# Side-chain changes at the interface of an antibody Fv with a lipoyl-binding domain

The starting design was an antibody Fv that sat mainly against β-strands in the lipoyl-binding domain of the glycine cleavage system H protein from Synechococcus sp. All structures and binding effects described here were computed rather than measured.

Target sequence: IAVIGISAYAIDQLGDIVFLELPEVGSTIAIGASFGTVESVKAVEEVYAPVTGEIIERNEAALEAPEILNSDPYEQGWLLKVQ

Starting design: VH: QVQLVQSGAEVKKPGASVKVSCKASGYTFTKHLLSWVRQAPGQGLEWMGVIYREDDTKYAQKLQGRVTMTTDTSTSTAYMELRSLRSDDTAVYYCARNQFARADVWGQGTTVTVSS VL: DIQMTQSPSSLSASVGDRVTITCRASEDVRKQLSWYQQKPGKAPKLLIYAASNLETGVPSRFSGSGSGTDFTLTISSLQPEDFATYYCQQYYEGYTFGQGTKLEIK

The two are predicted to dock like this:
């Protein structure tokens, strides 16, 4: 089980995150490919997969309140869990 | 049936202010950004700014200090106010729904004429 | 601010022609570029996002390419309804439009 998050560098580039798009549970992501999108009033950024795997869980709290990616990127601010 | 419906045409004198409204329907208002774009007669599109609920905004540098964008989530309505109007502010003003940089729905436009 | 420069400012072409319009950014905008079509008296219509992705419902004769600072919109076989003004817009930092390219019937 791998837990995938957003990098601190990407968070610094975006500032306050307002929208997050993630694939559905059961989808497959591929190493090096974009799997999601993050938006702020400053910019829109793609998020890239560090591994290949099937999504077993996604952070629904982050989808509802993307600002947790800014405020707690290490604990509450995870994106996907894959196997 | 996603719609953005803008307020009617305005005629203003130099130095006045104008406030254009943009009422959204058919979608969850707080799930998109809303941007404002203007177009002077015979000219190209000029991005004015973008707002995400309340006061999370980014304005075009040339308009900074003269423009204020606000929202009222209870009525699903966005507002753009441009102050200290000049004749070169004569334009059609559009609101547009944005998410992930896709401005997929546009209002019908509001003509603002600034003449002495 | 990131400046977007389109070329040409205008061009004339015939139905069936292949048309290429370019857009140059003053800074690297990666692939964060959209193309819009606008007909007189109408609001703009999104054609392409993320440099090369076709918006739903847009005919496949439209395509986009490029990254960094140099971008291209191509119409592979011009149709009568394609005569319009075309704008690029970057969304890497801010949301700046190019000055537009007017495509006219020859």
């Amino acid at each position: 089980i791998a837990v995938i998050g957003i990098s601190a560098y990407a968070i610094d580039q975006l500032g306050d995150i307002v929208f997050l798009e993630l694939p559905e549970v059961g989808s497959t992501i591929a190493i090096g490919a974009s799997f999601g999108t993050v938006e702020s009033v400053k910019a829109v950024e793609e998020v890239y997969a560090p591994v290949t795997g099937e999504i077993i869980e996604r952070n629904e709290a982050a989808l509802e309140a993307p600002e947790i990616l800014n405020s707690d990127p290490y604990e509450q601010g995870w994106l996907l869990k894959v196997q | 049936q996603v719609q953005l419906v803008q307020s009617g045409a305005e005629v203003k004198k130099p130095g006045a202010s104008v406030k254009v409204s943009c009422k959204a329907s058919g979608y969850t208002f707080t799930k998109h950004l809303l941007s404002w774009v203007r177009q002077a007669p015979g000219q190209g599109l000029e991005w004015m700014g973008v707002i995400y609920r309340e006061d999370d905004t980014k304005y075009a540098q040339k308009l900074q200090g003269r423009v204020t964008m606000t929202t009222d989530t209870s009525t699903s309505t966005a507002y753009m106010e441009l102050r200290s109007l000049r004749s070169d502010d004569t334009a059609v003003y559009y609101c547009a729904r944005n998410q992930f940089a896709r401005a997929d729905v546009w209002g019908q436009g509001t003509t603002v004429t600034v003449s002495s | 601010d990131i400046q977007m420069t389109q070329s040409p400012s205008s061009l004339s072409a015939s139905v069936g022609d292949r048309v290429t319009i370019t857009c140059r950014a003053s800074e690297d905008v990666r692939k964060q570029l959209s193309w819009y079509q606008q007909k007189p008296g109408k609001a703009p219509k999104l054609l392409i996002y993320a440099a090369s992705n076709l918006e739903t419902g847009v005919p496949s004769r439209f395509s986009g390419s490029g990254s960094g600072t140099d971008f291209t919109l191509t119409i592979s076989s011009l149709q009568p309804e394609d005569f319009a003004t075309y704008y690029c817009q970057q969304y890497y930092e801010g949301y700046t439009f190019g000055q537009g390219t007017k495509l006219e019937i020859k």

Numbering is sequential along each chain. Binder residues are marked HC (heavy chain) or LC (light chain), and unmarked residues belong to the target.

HC Leu33, HC Tyr52, HC Gln99 and HC Phe100 gathered around Phe19, and HC Phe100 also made a backbone hydrogen bond to Glu39. LC Tyr91 rested on Val44, LC Gln32 hydrogen-bonded to that residue's backbone, and LC Arg30 formed a salt bridge with Glu45.

1. Were the binder to take on HC R53V + HC D56E + LC Y95S, the predicted result would be little change in binding. The longer HC Glu56 lay against Val18, whereas the aspartate had met Val41. HC Val53 grazed Phe19, and LC Ser95 lost the tyrosine's faint contacts. As the pose shifted, HC Tyr52 gained a hydrogen bond to Glu39 while packing around Phe19 thinned, effects that may have cancelled. The starting design remained the incumbent.

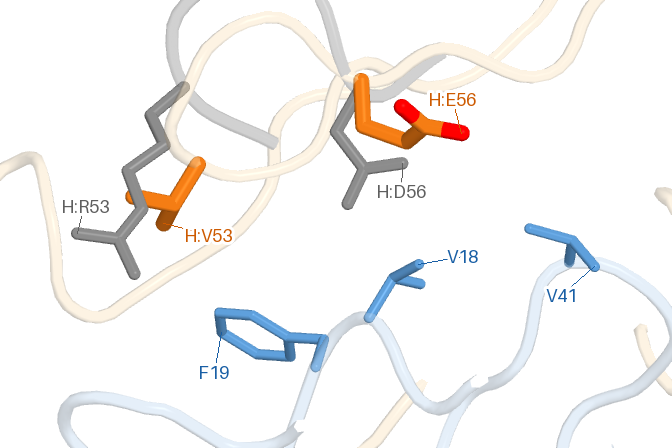
HC D56E and HC R53V beside Val18, Phe19 and Val41, with old side chains gray, new ones orange and target residues blue. Only one of the repeated predictions is pictured each time, with dashes for its possible hydrogen bonds; some don't hold up in repeat predictions, and the text doesn't count them.

2. In the HC K31L + LC Y92E + LC G94R variant, the modelled hold on the target was weaker, and the set was discarded. HC Lys31 had only brushed Phe19 and Glu64, and neither LC position had a stable partner. The variant could not be placed reliably, so the contacts left the loss unexplained.

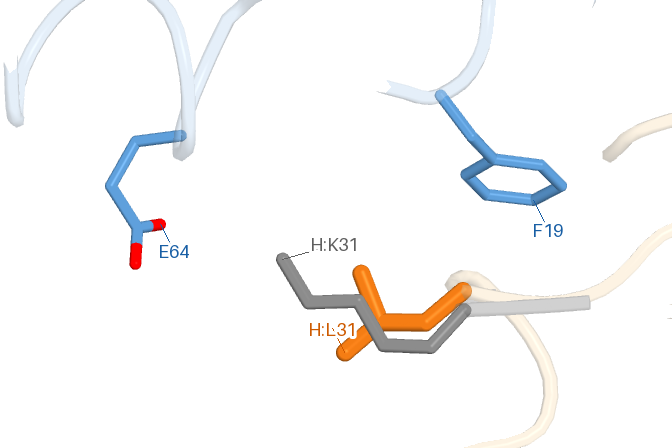
HC K31L beside Phe19 and Glu64.

3. When HC E54R was tried, predicted binding rose, and the variant became the incumbent. The glutamate had made no lasting contact, while the arginine just reached Glu64, in a helix. Reversing the charge probably suited this acidic surface. The binder also resettled, forming hydrogen bonds from HC His32 to Glu21 and from HC Tyr52 to Glu39 while giving up some packing, including that of HC Asp56 against Val41.

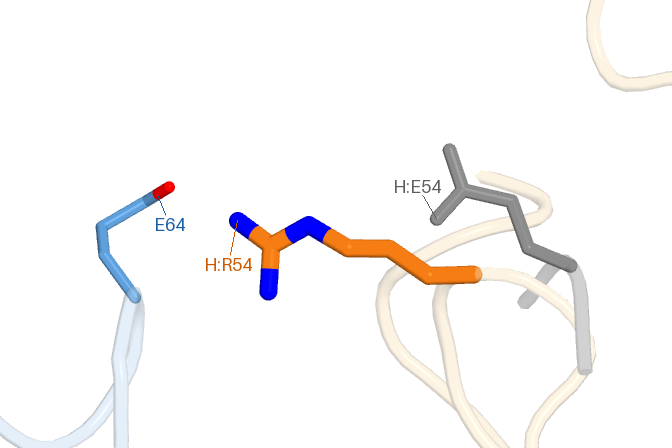
HC E54R beside Glu64.

4. LC Y95Q, placed in the incumbent, shifted computed binding very unfavorably and was dropped. In the incumbent's pose, LC Tyr95 hydrogen-bonded to Glu39, a strand residue. No dependable pose emerged with glutamine, which can donate a hydrogen bond but may have lacked the ring's reach and rigidity.

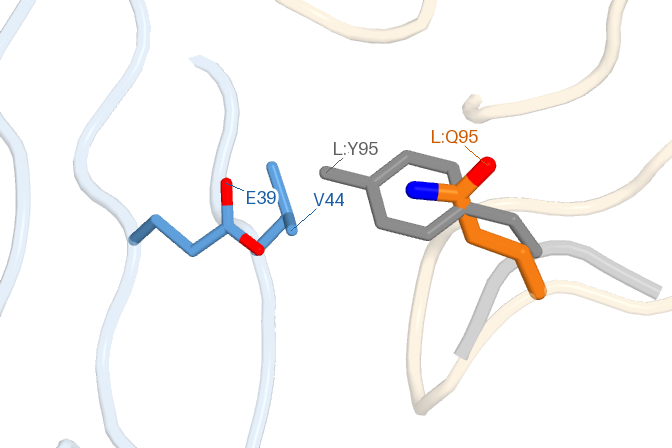
LC Y95Q beside Glu39 and Val44.

5. Adopting HC H32W was predicted to bring a large loss of binding, so the histidine stayed. It had hydrogen-bonded to Glu21, and the variant found no convincing position on the target. The indole was perhaps too bulky for this site.

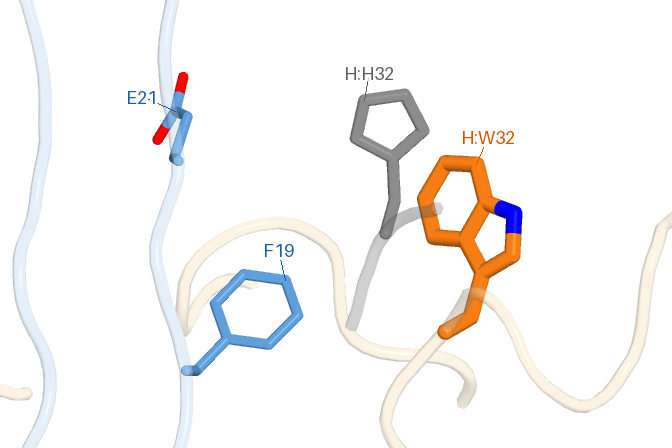
HC H32W beside Phe19 and Glu21.

6. In the HC Y52I variant, the computed hold was far weaker, and the incumbent stood. HC Tyr52 had lain against Val18 and Glu39 and hydrogen-bonded to the latter. Isoleucine offers neither a flat ring nor a hydroxyl, which may explain why the pose became uncertain.

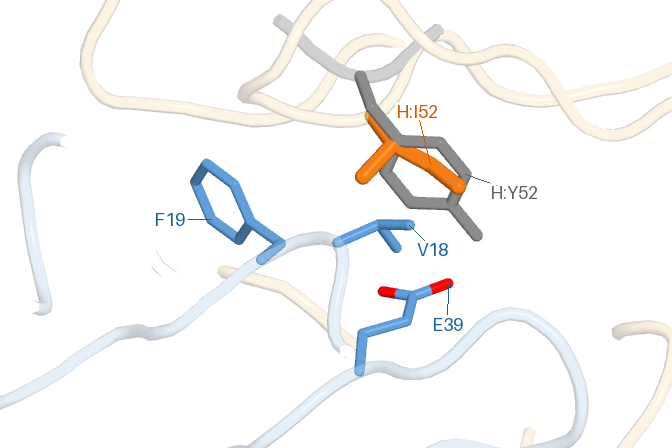
HC Y52I beside Val18, Phe19 and Glu39.

7. With LC Y91Q, binding dropped steeply in the model, and the change was rejected. LC Tyr91 had donated a hydrogen bond to Glu46. Glutamine may have been too short to occupy the same space, although no reliable structure was available to confirm this.

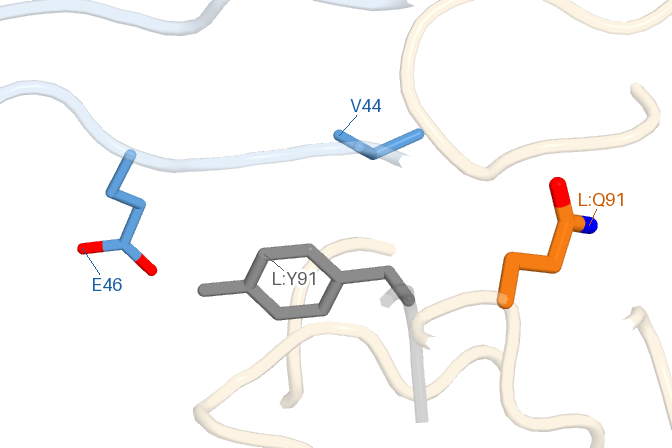
LC Y91Q beside Val44 and Glu46.

8. LC Y95F, introduced into the incumbent, moved predicted binding sharply downward and was not kept. Phenylalanine preserved the ring and removed only the hydroxyl that had bonded to Glu39, yet the binder no longer settled clearly. Together with trial 4, this suggested that the site needed a donor held at tyrosine's reach.

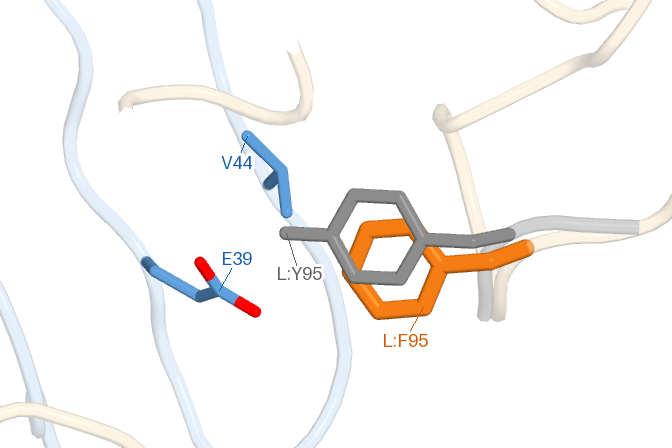
LC Y95F beside Glu39 and Val44.

9. The expected result of LC Q32R was a severe loss of binding, and the glutamine was retained. It had hydrogen-bonded to the target backbone at Val44 and Glu46 and rested against Glu46. Arginine gave no trustworthy pose despite the nearby acids, implying that charge could not replace a compact amide fitted to the strand.

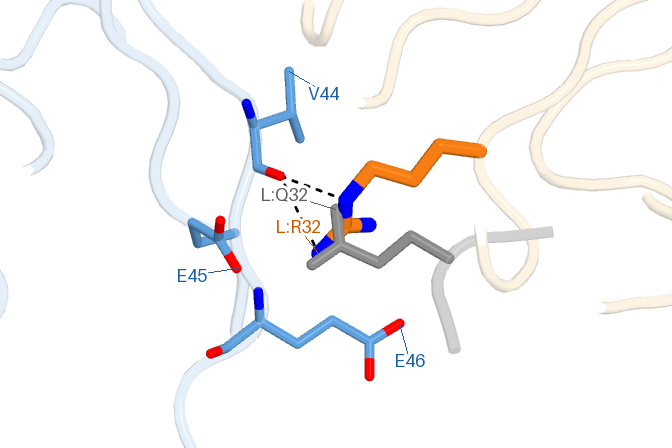
LC Q32R beside Val44, Glu45 and Glu46.

10. In the LC Q32Y variant, the predicted hold was weaker, leaving the incumbent in place. Tyrosine lay across Thr37, Val44 and Glu46 and hydrogen-bonded to Glu46, but forfeited the glutamine's bonds to the backbone. The binder moved, gaining a salt bridge from HC Lys31 to Glu64 while breaking the bonds from HC His32 to Glu21 and HC Tyr52 to Glu39. The new contacts apparently did not repay these losses.

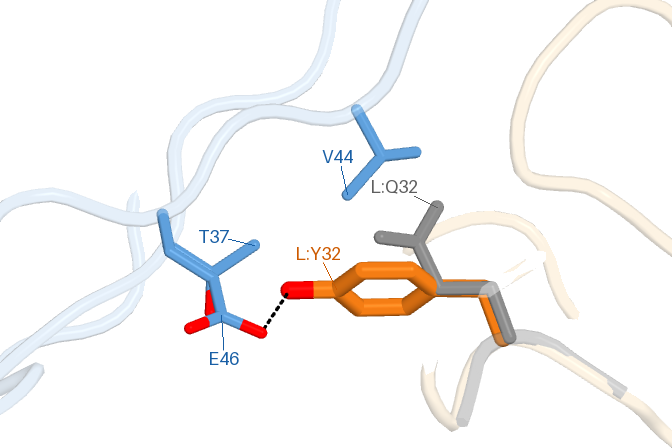
LC Q32Y beside Thr37, Val44 and Glu46.

11. When LC Y91P was tried, modelled binding fell heavily, and the change was set aside. Proline could not reproduce the tyrosine's hydrogen bond to Glu46 and may also have distorted the loop. The variant's placement was unresolved.

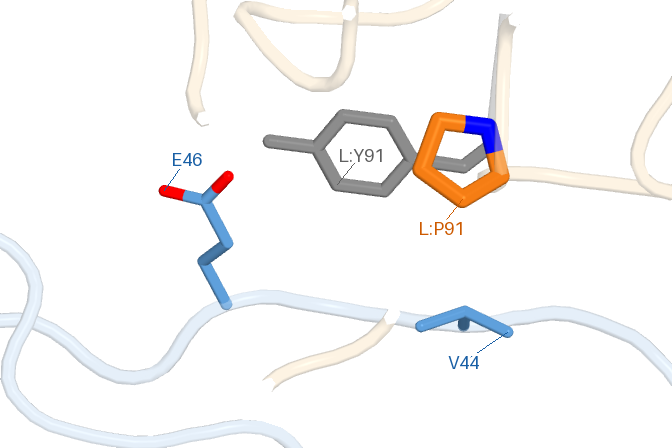
LC Y91P beside Val44 and Glu46.

12. HC L33K + HC A101G + LC Y92H shifted computed binding favorably and was carried forward. HC Lys33 kept the leucine's contact with Phe19 and added a salt bridge to Glu39, a dual role suited to a hydrocarbon stem with a charged tip. LC His92 preserved the tyrosine's contact with Ala43 and main-chain pairing with Val44, and added a hydrogen bond to that backbone. HC Gly101 only skimmed Glu21, to which HC His32 lost its bond. The new polar contacts plausibly helped, but no single change could be credited.

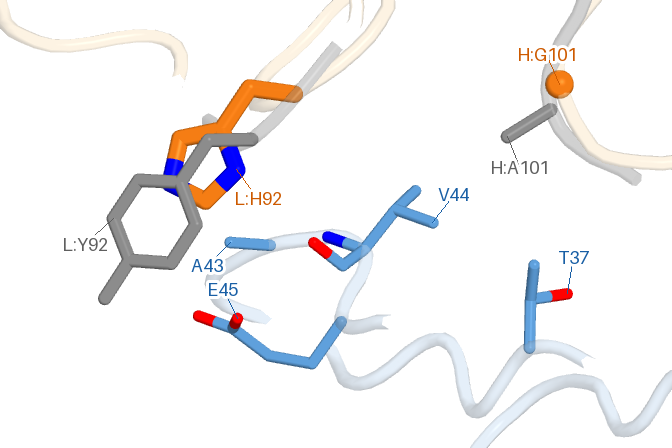
LC Y92H and HC A101G beside Thr37, Ala43, Val44 and Glu45.

13. Taking on LC Y91R was predicted to improve binding, and this variant became the incumbent. By now the tyrosine had only marginal contact with Val44 and Glu46, and arginine merely brushed Val44. The contacts did not explain the gain, though longer-range attraction to the acidic surface was possible.

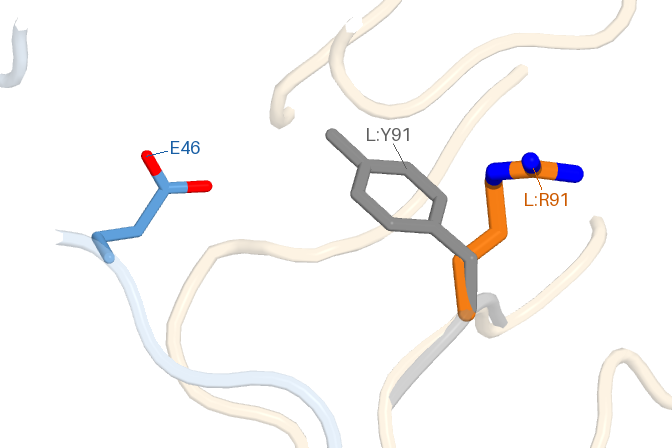
LC Y91R beside Glu46.

14. In the HC H32S + HC F100I + HC G101Y variant, the modelled hold was much weaker, and the set was rejected. HC Ile100 kept the backbone hydrogen bond and packing with Glu21 but lost the phenylalanine's contact with Leu22. HC Ser32, like the histidine, hardly met Phe19. HC Tyr101 gained contacts with Thr37 and Glu46, including a hydrogen bond to the latter. Losing the phenyl ring or the glycine's flexibility may have outweighed these additions.

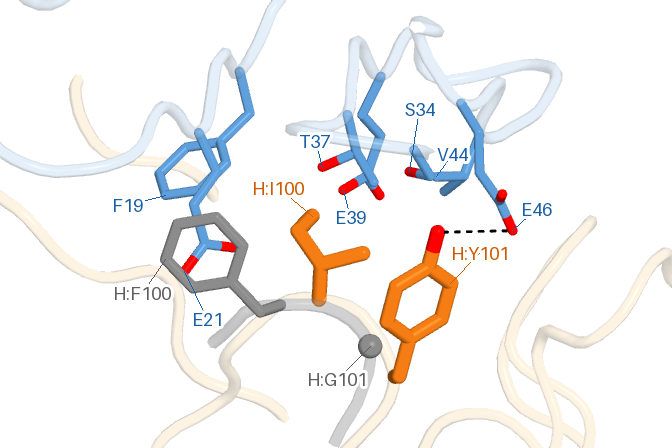
HC F100I and HC G101Y beside Glu21, Thr37 and Glu46.

15. With HC N98V + HC F100R + LC H92Y, predicted binding dropped greatly, and the incumbent stood. HC Arg100 retained the backbone bond to Glu21 but leaned on Gly36 instead of Glu21 and Leu22. LC Tyr92 packed more widely and bonded to Glu45, yet lacked the histidine's additional bond to Val44. HC Val98 stayed peripheral. As in trial 14, the result was consistent with a role for HC Phe100 without isolating it.

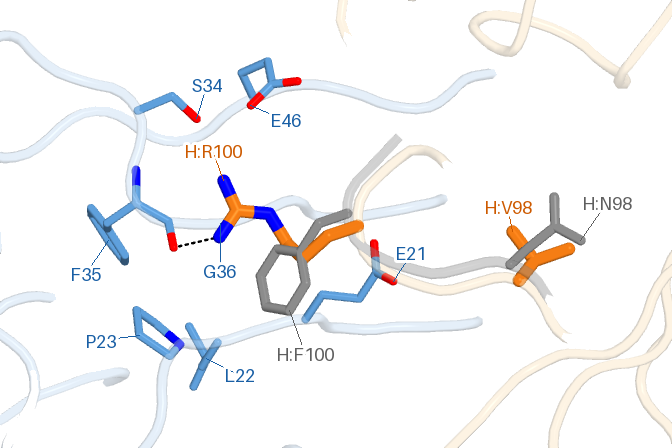
HC F100R and HC N98V beside Glu21, Leu22 and Gly36.

16. HC D56R + LC E93I, placed in the incumbent, shifted expected binding favorably and was kept. HC Arg56 lay against Val18, where the aspartate had lacked a steady partner, and LC Ile93 turned a glancing contact with Ala43 into packing. HC Arg54 also gained a hydrogen bond to the Glu64 backbone. Better packing and the removal of carboxylates near an acidic target may both have contributed.

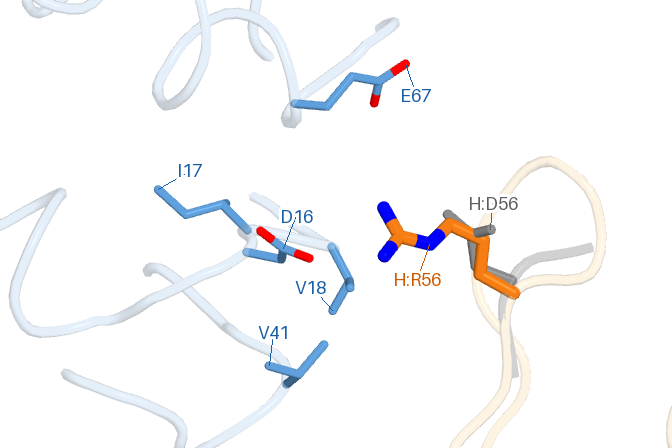
HC D56R beside Asp16, Val18, Val41 and Glu67.

17. The computed result of HC Y52F + HC R54K + LC H92D was a large loss of binding, so none was adopted. HC Phe52 packed as the tyrosine had but could not bond to Glu39, and HC Lys54 lost contact with Glu64. LC Asp92 gave up the histidine's bonds to Val44, and LC Gln32 lost its bond there too. These broken bonds, along with the added negative charge, were likely causes but could not be separated.

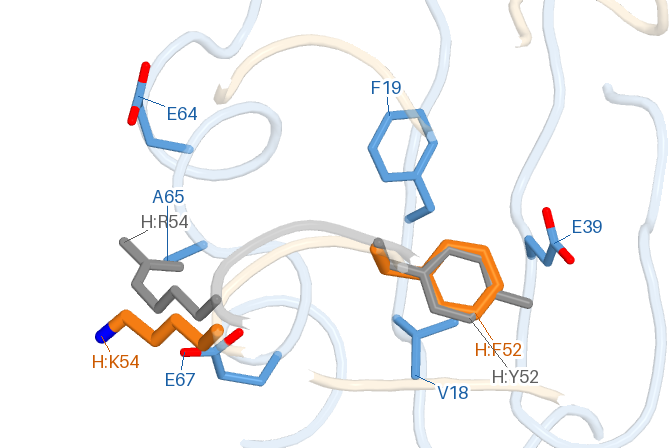
HC Y52F and HC R54K beside Val18, Phe19, Glu39 and Glu64.

18. In the HC K33V + HC K58H variant, the predicted hold was weaker, and the incumbent was retained. HC Val33 still met Phe19 but could not form the salt bridge to Glu39, while HC His58 lost the lysine's faint contact with Val41 and Lys42. LC Arg91 paired with Glu39 instead, apparently without compensating fully. This supported a role for HC Lys33, although it was never changed alone.

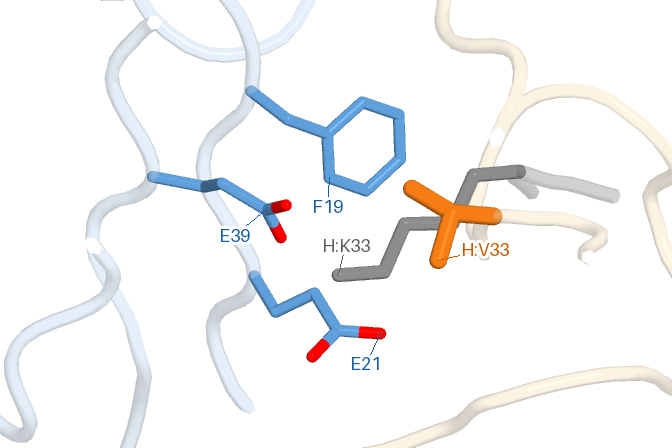
HC K33V beside Phe19, Glu21 and Glu39.

The best design came from trial 16 and carried HC L33K + HC E54R + HC D56R + HC A101G + LC Y91R + LC Y92H + LC E93I. Its interface was modelled with confidence, and it was predicted to bind far better than the starting design.

Final design: VH: QVQLVQSGAEVKKPGASVKVSCKASGYTFTKHKLSWVRQAPGQGLEWMGVIYRRDRTKYAQKLQGRVTMTTDTSTSTAYMELRSLRSDDTAVYYCARNQFGRADVWGQGTTVTVSS VL: DIQMTQSPSSLSASVGDRVTITCRASEDVRKQLSWYQQKPGKAPKLLIYAASNLETGVPSRFSGSGSGTDFTLTISSLQPEDFATYYCQQRHIGYTFGQGTKLEIK

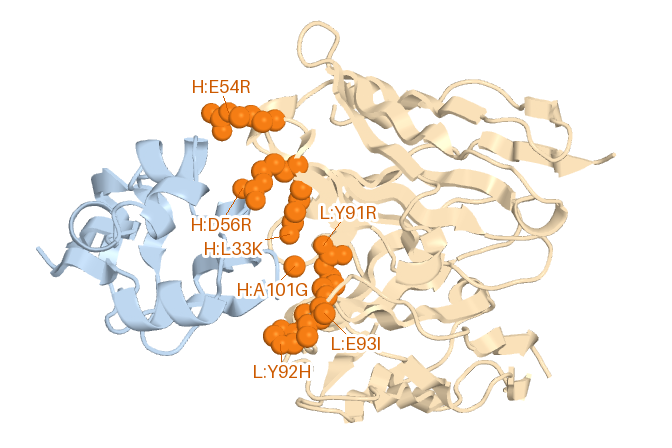
The final complex, with the target pale blue, the binder pale orange and side chains that differ from the start as orange spheres.

Overall, the predictions favored a binder that covered Val18 and Phe19 while offering polar partners to Glu39, with tyrosines at HC 52 and LC 95 and lysine at HC 33. They favored glutamine at LC 32 and histidine at LC 92 for bonding to the Val44 backbone, phenylalanine at HC 100 against Glu21 and Leu22, and a nonpolar side chain at LC 93 on Ala43, although several of these preferences rested on combined changes. Arginine in place of acids at HC 54 and HC 56 appeared to suit the acidic surface, as did arginine at LC 91, where glutamine and proline fared badly. The predictions argued against removing the hydroxyls directed at Glu39, enlarging HC His32 or LC Gln32, and trading hydrogen bonds to the target backbone for extra charge or packing.